# Substitutions in a nanobody against an iron-molybdenum cofactor biosynthesis domain protein

An N-terminal methionine sits at the centre of the site on the target, a dinitrogenase iron-molybdenum cofactor biosynthesis domain-containing protein from Thermoanaerobacteraceae. Acidic residues and a patch of leucines lie around it. The binder is a 114-residue nanobody (VHH). All structures and binding effects here come from computation rather than measurement.

Target sequence: MRIAATITEKGYIEKLPDGPHIVIFDTEKNQTEKYDNPGYHLEENRRSTVVDFLFEKNVDVVITVPEAFCSISYGKARQKGLKFIRLKESMPYEEVIKDLSSHLERLTDNIPEDELFKRI

Starting binder: QVQLVETGGGLVQPGGSLRLSCTASGFTGNIIVATWYRQAPGKQRELVAVIDGLRGTTNYTDSVRGRFTISRDNTKNMVYLQMNSLKPEDTAVYYCNVNVRSSWGQGTQVTVSS

Numbering is sequential along each chain, not by an antibody scheme. In the starting binder, I32 and V33 of CDR1 and D52 and L54 of CDR2 surround target M1, while R55 forms a salt bridge with target D60. In CDR3, N99 meets target S101 and L104, and V100 rests on target F25, T27 and L100. Each mutant is made from, and compared with, the best design so far, called the working design.

## F27->H + I32->F

Per the model, F27->H + I32->F probably lowers affinity. In CDR1, F27 grazes target E105 and I32 lies against target M1. The mutant has no reliable pose, so its contacts cannot show which substitution is responsible. Neither is kept.

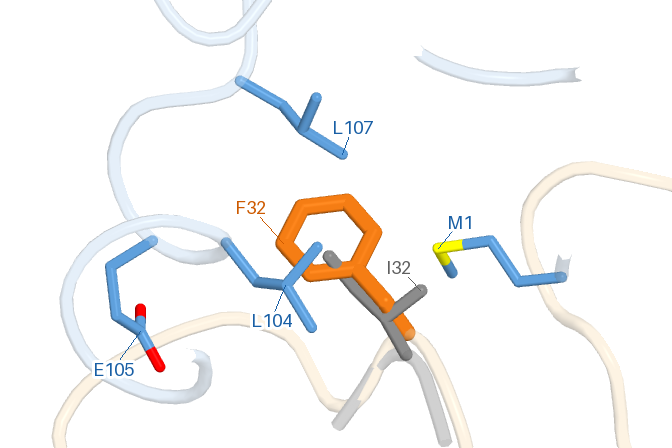
Binder I32->F, with the old side chain gray, the new one orange, and target M1, L104, E105 and L107 blue. These views use one predicted model apiece and draw its polar contacts as dashes; the description keeps to bonds found in a majority of the models.

## V33->A + V100->I

With V33->A + V100->I, affinity is expected to hold about steady. The smaller A33 only brushes target M1, while the larger I100 keeps target T27 and L100 and exchanges F25 for L104. Binder L54 also trades target D60 for L107. Packing gains and losses may cancel, and the working design stays.

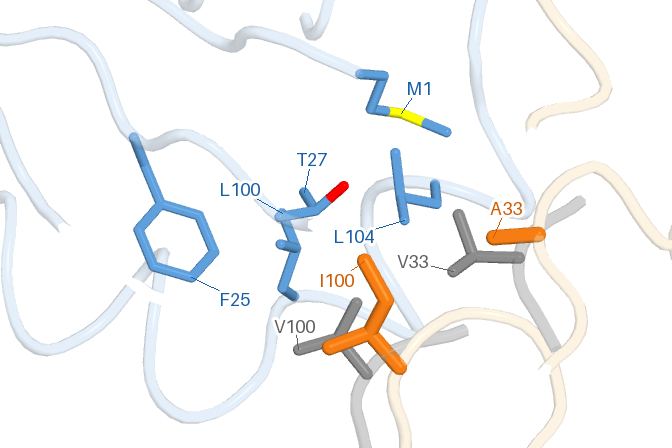
Binder V33->A and V100->I beside target M1, F25, T27, L100 and L104.

## I32->Y + R55->K

I32->Y + R55->K is predicted to be roughly neutral for binding. Y32 leaves target M1 for L104 and L107. K55 preserves the salt bridge to target D60 but loses arginine's packing and its hydrogen bond to the target N58 backbone. The new leucine contacts may offset those losses. The pair is not adopted.

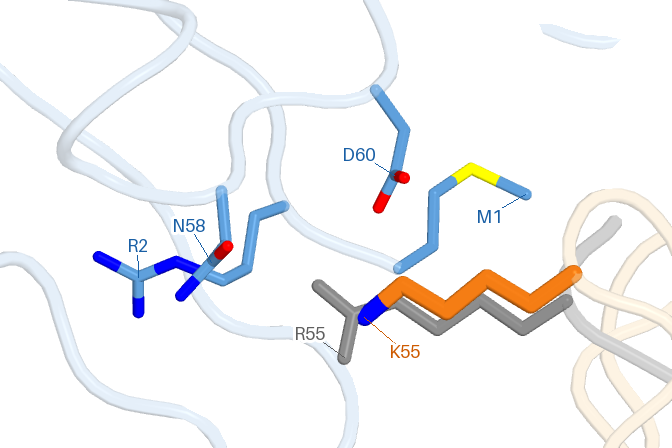
Binder R55->K near target M1, R2, N58 and D60.

## I32->Y + D52->T

Carrying I32->Y + D52->T, the modelled complex appears less stable than the working design. Binder D52 hydrogen-bonds to the backbone of target M1, and branched threonine may not reproduce that geometry. Tolerance of Y32 in the previous mutant points toward T52, but no dependable pose confirms this. Both are dropped.

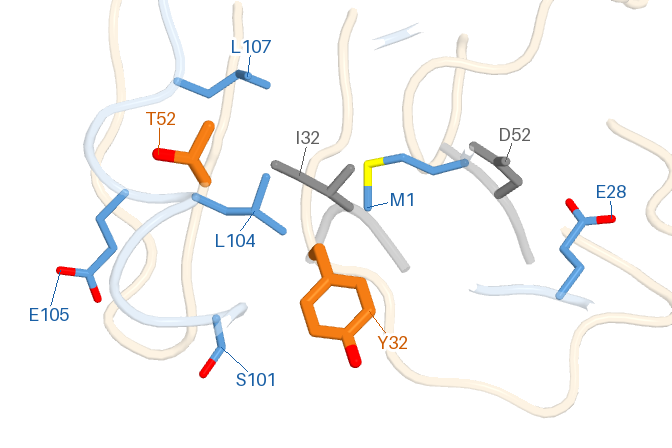
Binder I32->Y and D52->T with target M1, E28, L104 and L107.

## N99->I + R101->H

For N99->I + R101->H, predicted affinity is lowered. Binder N99 shares a backbone hydrogen bond with target S101 and contacts L104, whereas R101 hardly reaches the target. Branching at position 99 might distort CDR3, although the mutant's placement is uncertain and the effects are not separated. The working design stands.

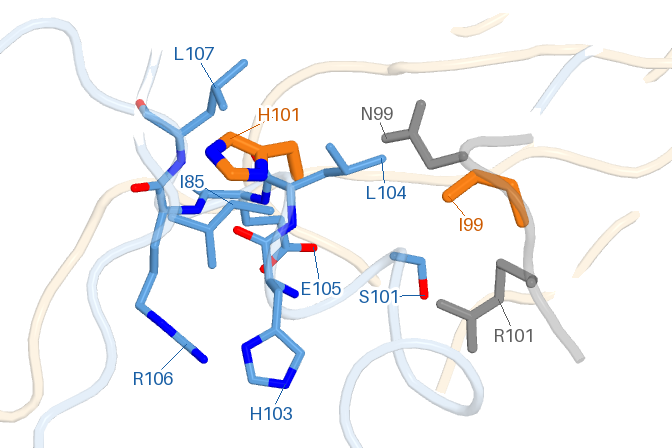
Binder N99->I and R101->H, laid onto the earlier pose, near target S101, L104 and E105.

## N99->E + S102->N

The model indicates that N99->E + S102->N probably weakens binding. Glutamate adds length and charge where binder N99 meets target S101 and L104, while S102 only skims target K98. Charge beside a leucine may be costly, but the new contacts are unresolved. The mutant is set aside.

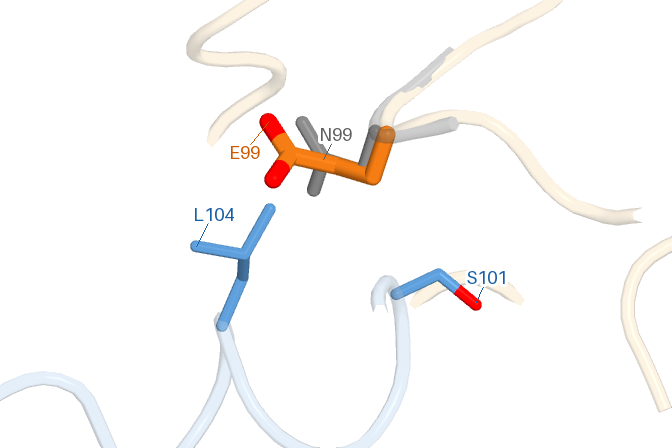
Binder N99->E, overlaid on the earlier pose, beside target S101 and L104.

## R101->A + S102->N

Should the binder carry R101->A + S102->N, its affinity is expected to rise. Both CDR3 positions remain marginal, near target S101 and K98 respectively, so local contacts do not explain the gain. Elsewhere, binder T28 gains a hydrogen bond to target E105, and L54 and R55 shed some packing, suggesting a small shift in seating. Both substitutions enter the working design.

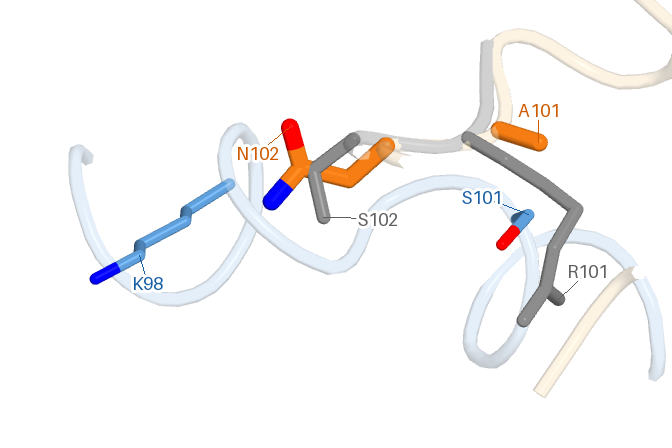
Binder R101->A and S102->N with target K98 and S101.

## F27->D + V100->I

F27->D + V100->I rates as a large predicted loss for binding. Aspartate replaces an aromatic ring with a negative charge near target E105, which could repel it or unsettle CDR1. I100, at the contact with target T27 and L100, is tolerated in an earlier pairing, making D27 the likelier cause. No credible pose emerges, and neither is retained.

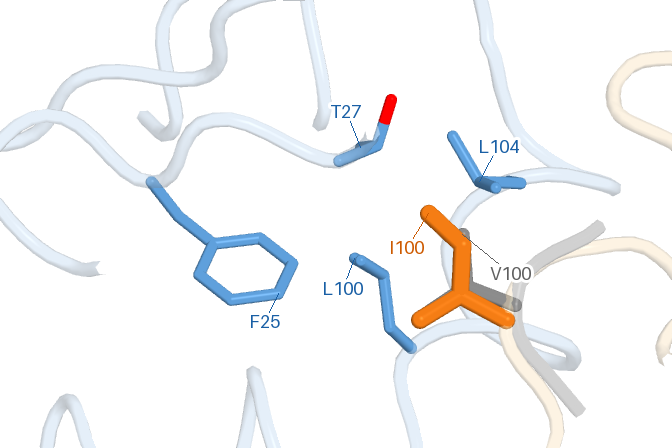
Binder V100->I among target F25, T27, L100 and L104.

## N99->Q

With N99->Q, the computed complex appears less stable. Binder N99 now rests against target S101. Glutamine keeps the amide but adds a methylene, and the pose becomes uncertain, suggesting that length matters here. N99 stays.

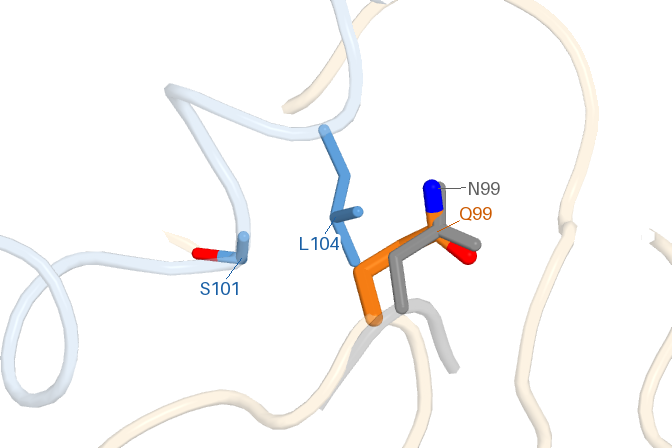
Binder N99->Q next to target S101 and L104.

## D52->L

For D52->L, predicted affinity is sharply lowered. Binder D52 lies near the like charges of target E28 and D60, yet it hydrogen-bonds to the M1 backbone. Leucine removes both the charge and the side chain's hydrogen bonding, and no settled pose results. The position seems to need a polar group, and leucine is rejected.

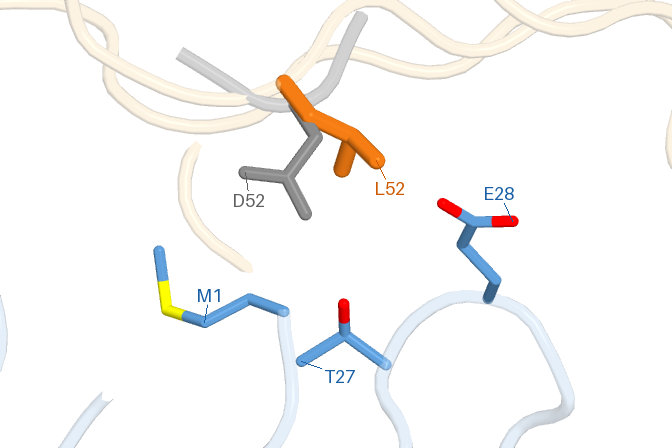
Binder D52->L, placed on the earlier pose, with target M1, T27 and E28.

## D52->L + L54->A

Per the model, D52->L + L54->A probably reduces affinity greatly. Besides removing the polar group at position 52, it shortens binder L54, which contacts target M1, K83 and L107. The smaller neighbour does not rescue L52, and the mutant, lacking a trustworthy pose, is discarded.

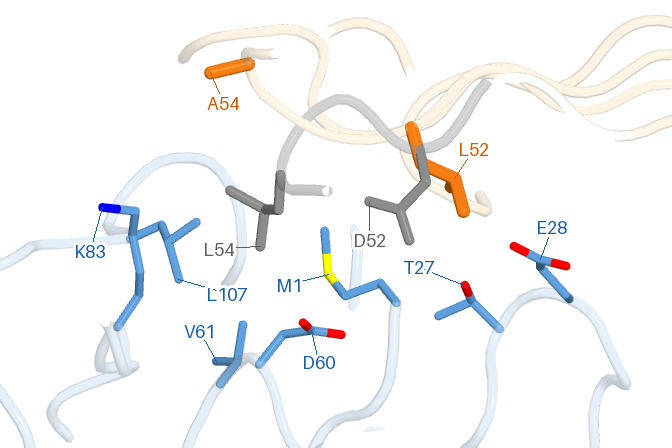
Binder D52->L and L54->A, laid onto the earlier pose, near target M1, D60, K83 and L107.

## I32->Y + D52->A

With I32->Y + D52->A, affinity is expected to fall steeply. Binder I32 now lightly touches target M1, L104 and L107, and alanine cannot replace the D52 hydrogen bond to M1. The new contacts are unknown, but the result fits a need for polarity at position 52. Neither substitution is kept.

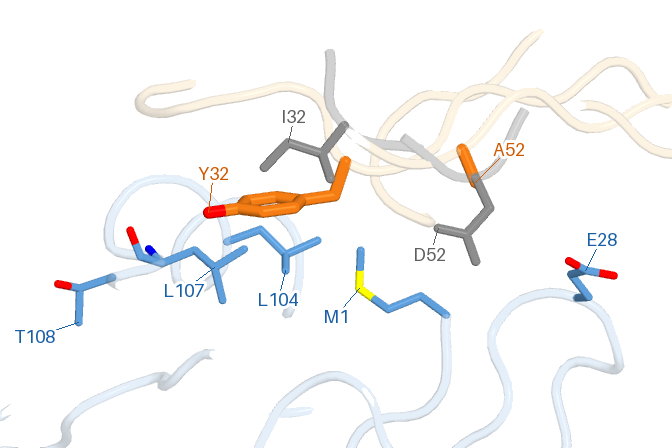
Binder I32->Y and D52->A, overlaid on the earlier pose, with target M1, E28, L104 and L107.

## I32->F

I32->F alone is a large predicted loss for binding, with no reliable pose. A rigid ring may fit poorly where isoleucine skirts target M1, L104 and L107. Size cannot be the whole explanation, since tyrosine is tolerated alongside K55 in the starting background. I32 remains.

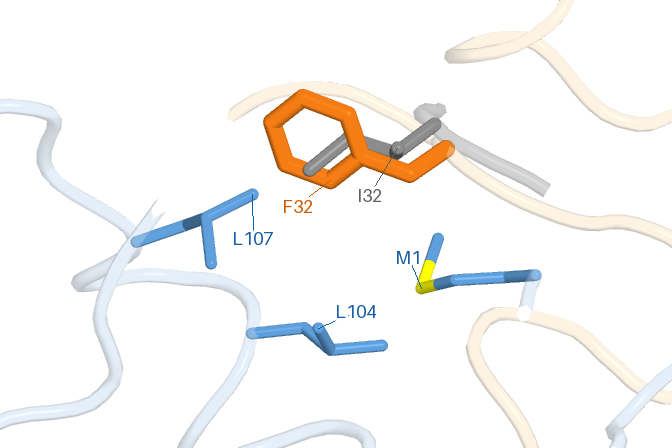
Binder I32->F facing target M1, L104 and L107.

## L54->Y + V100->T

Carrying L54->Y + V100->T, the modelled complex appears far less stable. Tyrosine adds bulk where binder L54 fits against target M1, K83 and L107, and threonine puts a hydroxyl into the contact with target T27 and L100. Either could disrupt nonpolar packing, and the pose is too uncertain to distinguish them. Both are dropped.

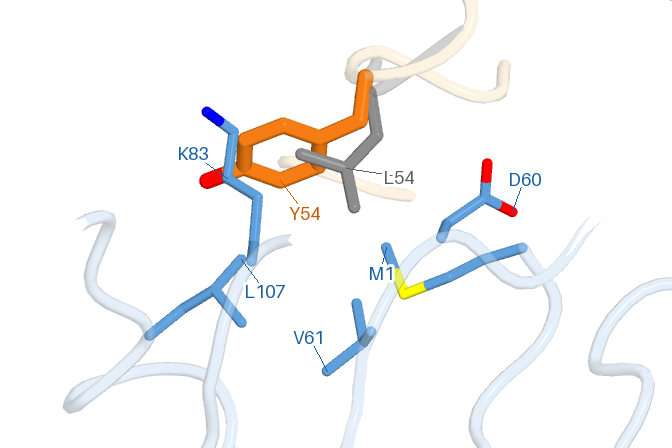
Binder L54->Y, placed on the earlier pose, among target M1, D60, V61, K83 and L107.

## T28->K

For T28->K, predicted affinity is raised. In CDR1, T28 hydrogen-bonds to target E105. K28 makes a backbone hydrogen bond with that residue and also lies against it. The longer side chain probably adds contact, and its charge suits a glutamate, although no salt bridge appears. Binder N99 loosens from target S101, and K28 is carried forward.

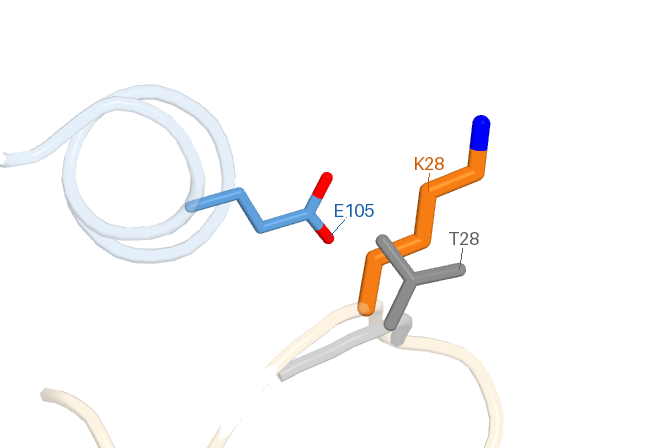
Binder T28->K beside target E105.

## N99->G

The model indicates that N99->G probably weakens binding severely. Binder N99 now only grazes target L100, S101 and L104, so direct contacts explain little. Glycine leaves the pose undefined, perhaps because asparagine helps shape CDR3. N99 is retained.

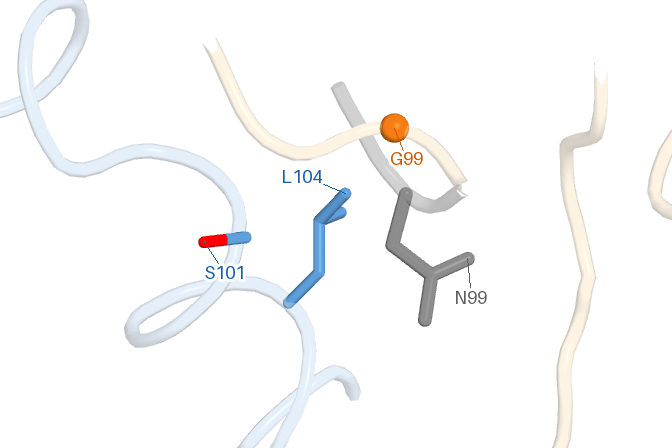
Binder N99->G, laid onto the earlier pose, near target S101 and L104.

## D52->N + G56->S

Should the binder carry D52->N + G56->S, its affinity is expected to increase. N52 gives up the bond to the target M1 backbone and hydrogen-bonds to D60, plausibly turning a repulsion between carboxylates into an attraction. S56, also in CDR2, makes no lasting target contact. Binder I32 now settles against target L107. Both substitutions join the working design.

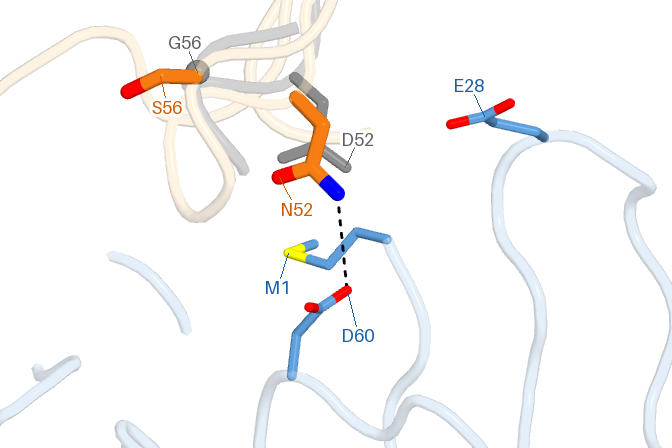
Binder D52->N and G56->S with target M1, E28 and D60.

## N52->D

The reversion N52->D is a predicted loss for binding. Aspartate recovers the hydrogen bond and packing with target M1 but again places negative charge near D60. Because S56 is unchanged, this comparison isolates the benefit of asparagine, which stays.

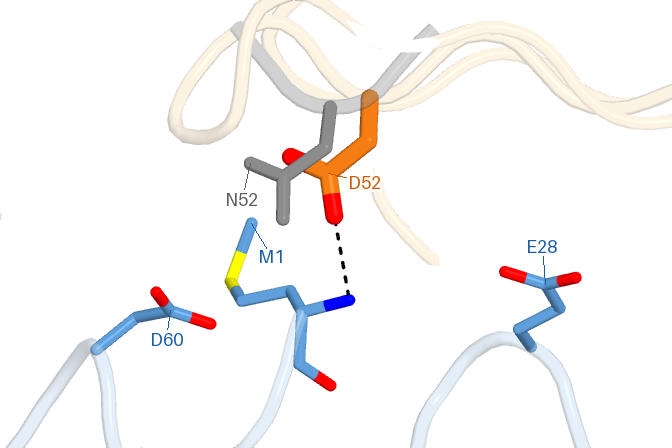
Binder N52->D near target M1, E28 and D60.

## K28->T + V100->G

With K28->T + V100->G, the computed complex appears much less stable. T28 still hydrogen-bonds to target E105 but lacks lysine's packing, and G100 loses valine's close fit against target T27 and L100. The hydrogen bonds from binder N52 to target D60 and from N102 to the target K98 backbone also disappear. New contacts, including binder Y37 with the target E28 backbone, apparently fail to compensate. The loss cannot be assigned to one substitution, and neither is kept.

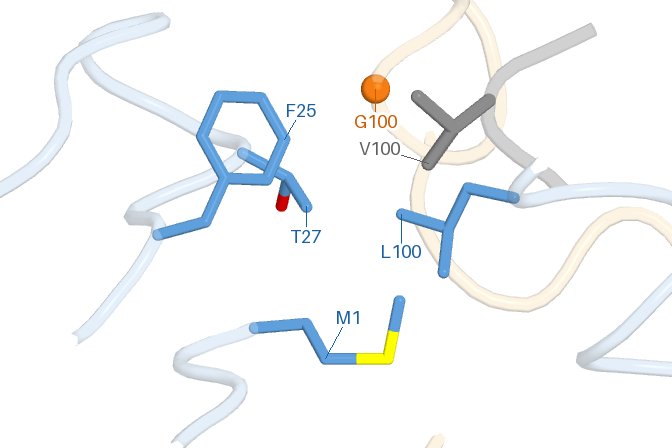
Binder V100->G with target M1, F25, T27 and L100.

## The final design

The best design carries T28->K + D52->N + G56->S + R101->A + S102->N. It is predicted to bind far better than the starting nanobody, and its interface is modelled with confidence.

Final sequence: QVQLVETGGGLVQPGGSLRLSCTASGFKGNIIVATWYRQAPGKQRELVAVINGLRSTTNYTDSVRGRFTISRDNTKNMVYLQMNSLKPEDTAVYYCNVNVANSWGQGTQVTVSS

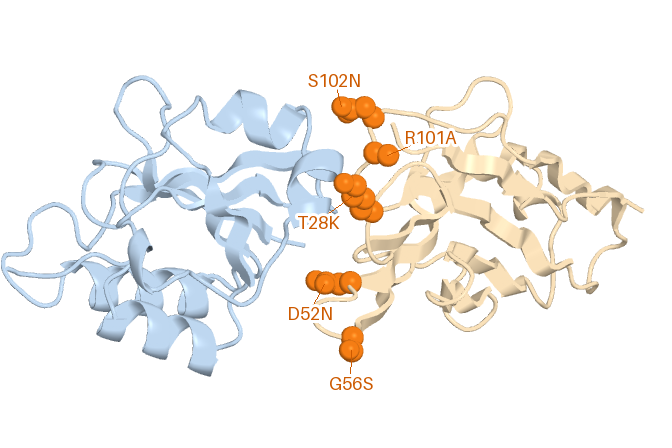
The final complex, with the target pale blue, the binder pale orange, and side chains that differ from the start as orange spheres.

## What the target wants from a binder

The predictions favor medium-sized aliphatic side chains at the nonpolar contacts: binder V33 and L54 on target M1, I32 and L54 on target L107, and V100 on target T27 and L100. Binder V50 adds packing against target E28.

Around target D60, they favor a neutral hydrogen-bonding amide at binder position 52 and a positive side chain at 55. Lysine at 28 suits target E105. In CDR3, asparagine is preferred at 99 despite its sparse contacts, and A101 and N102 are favored as a pair, with N102 bonding to the target K98 backbone.

Single substitutions argue against aspartate or leucine at binder position 52, phenylalanine at 32, and glutamine or glycine at 99. Histidine or aspartate at 27, alanine or tyrosine at 54, and threonine or glycine at 100 also accompany weaker predicted binding, but only in paired substitutions, so their individual effects remain uncertain.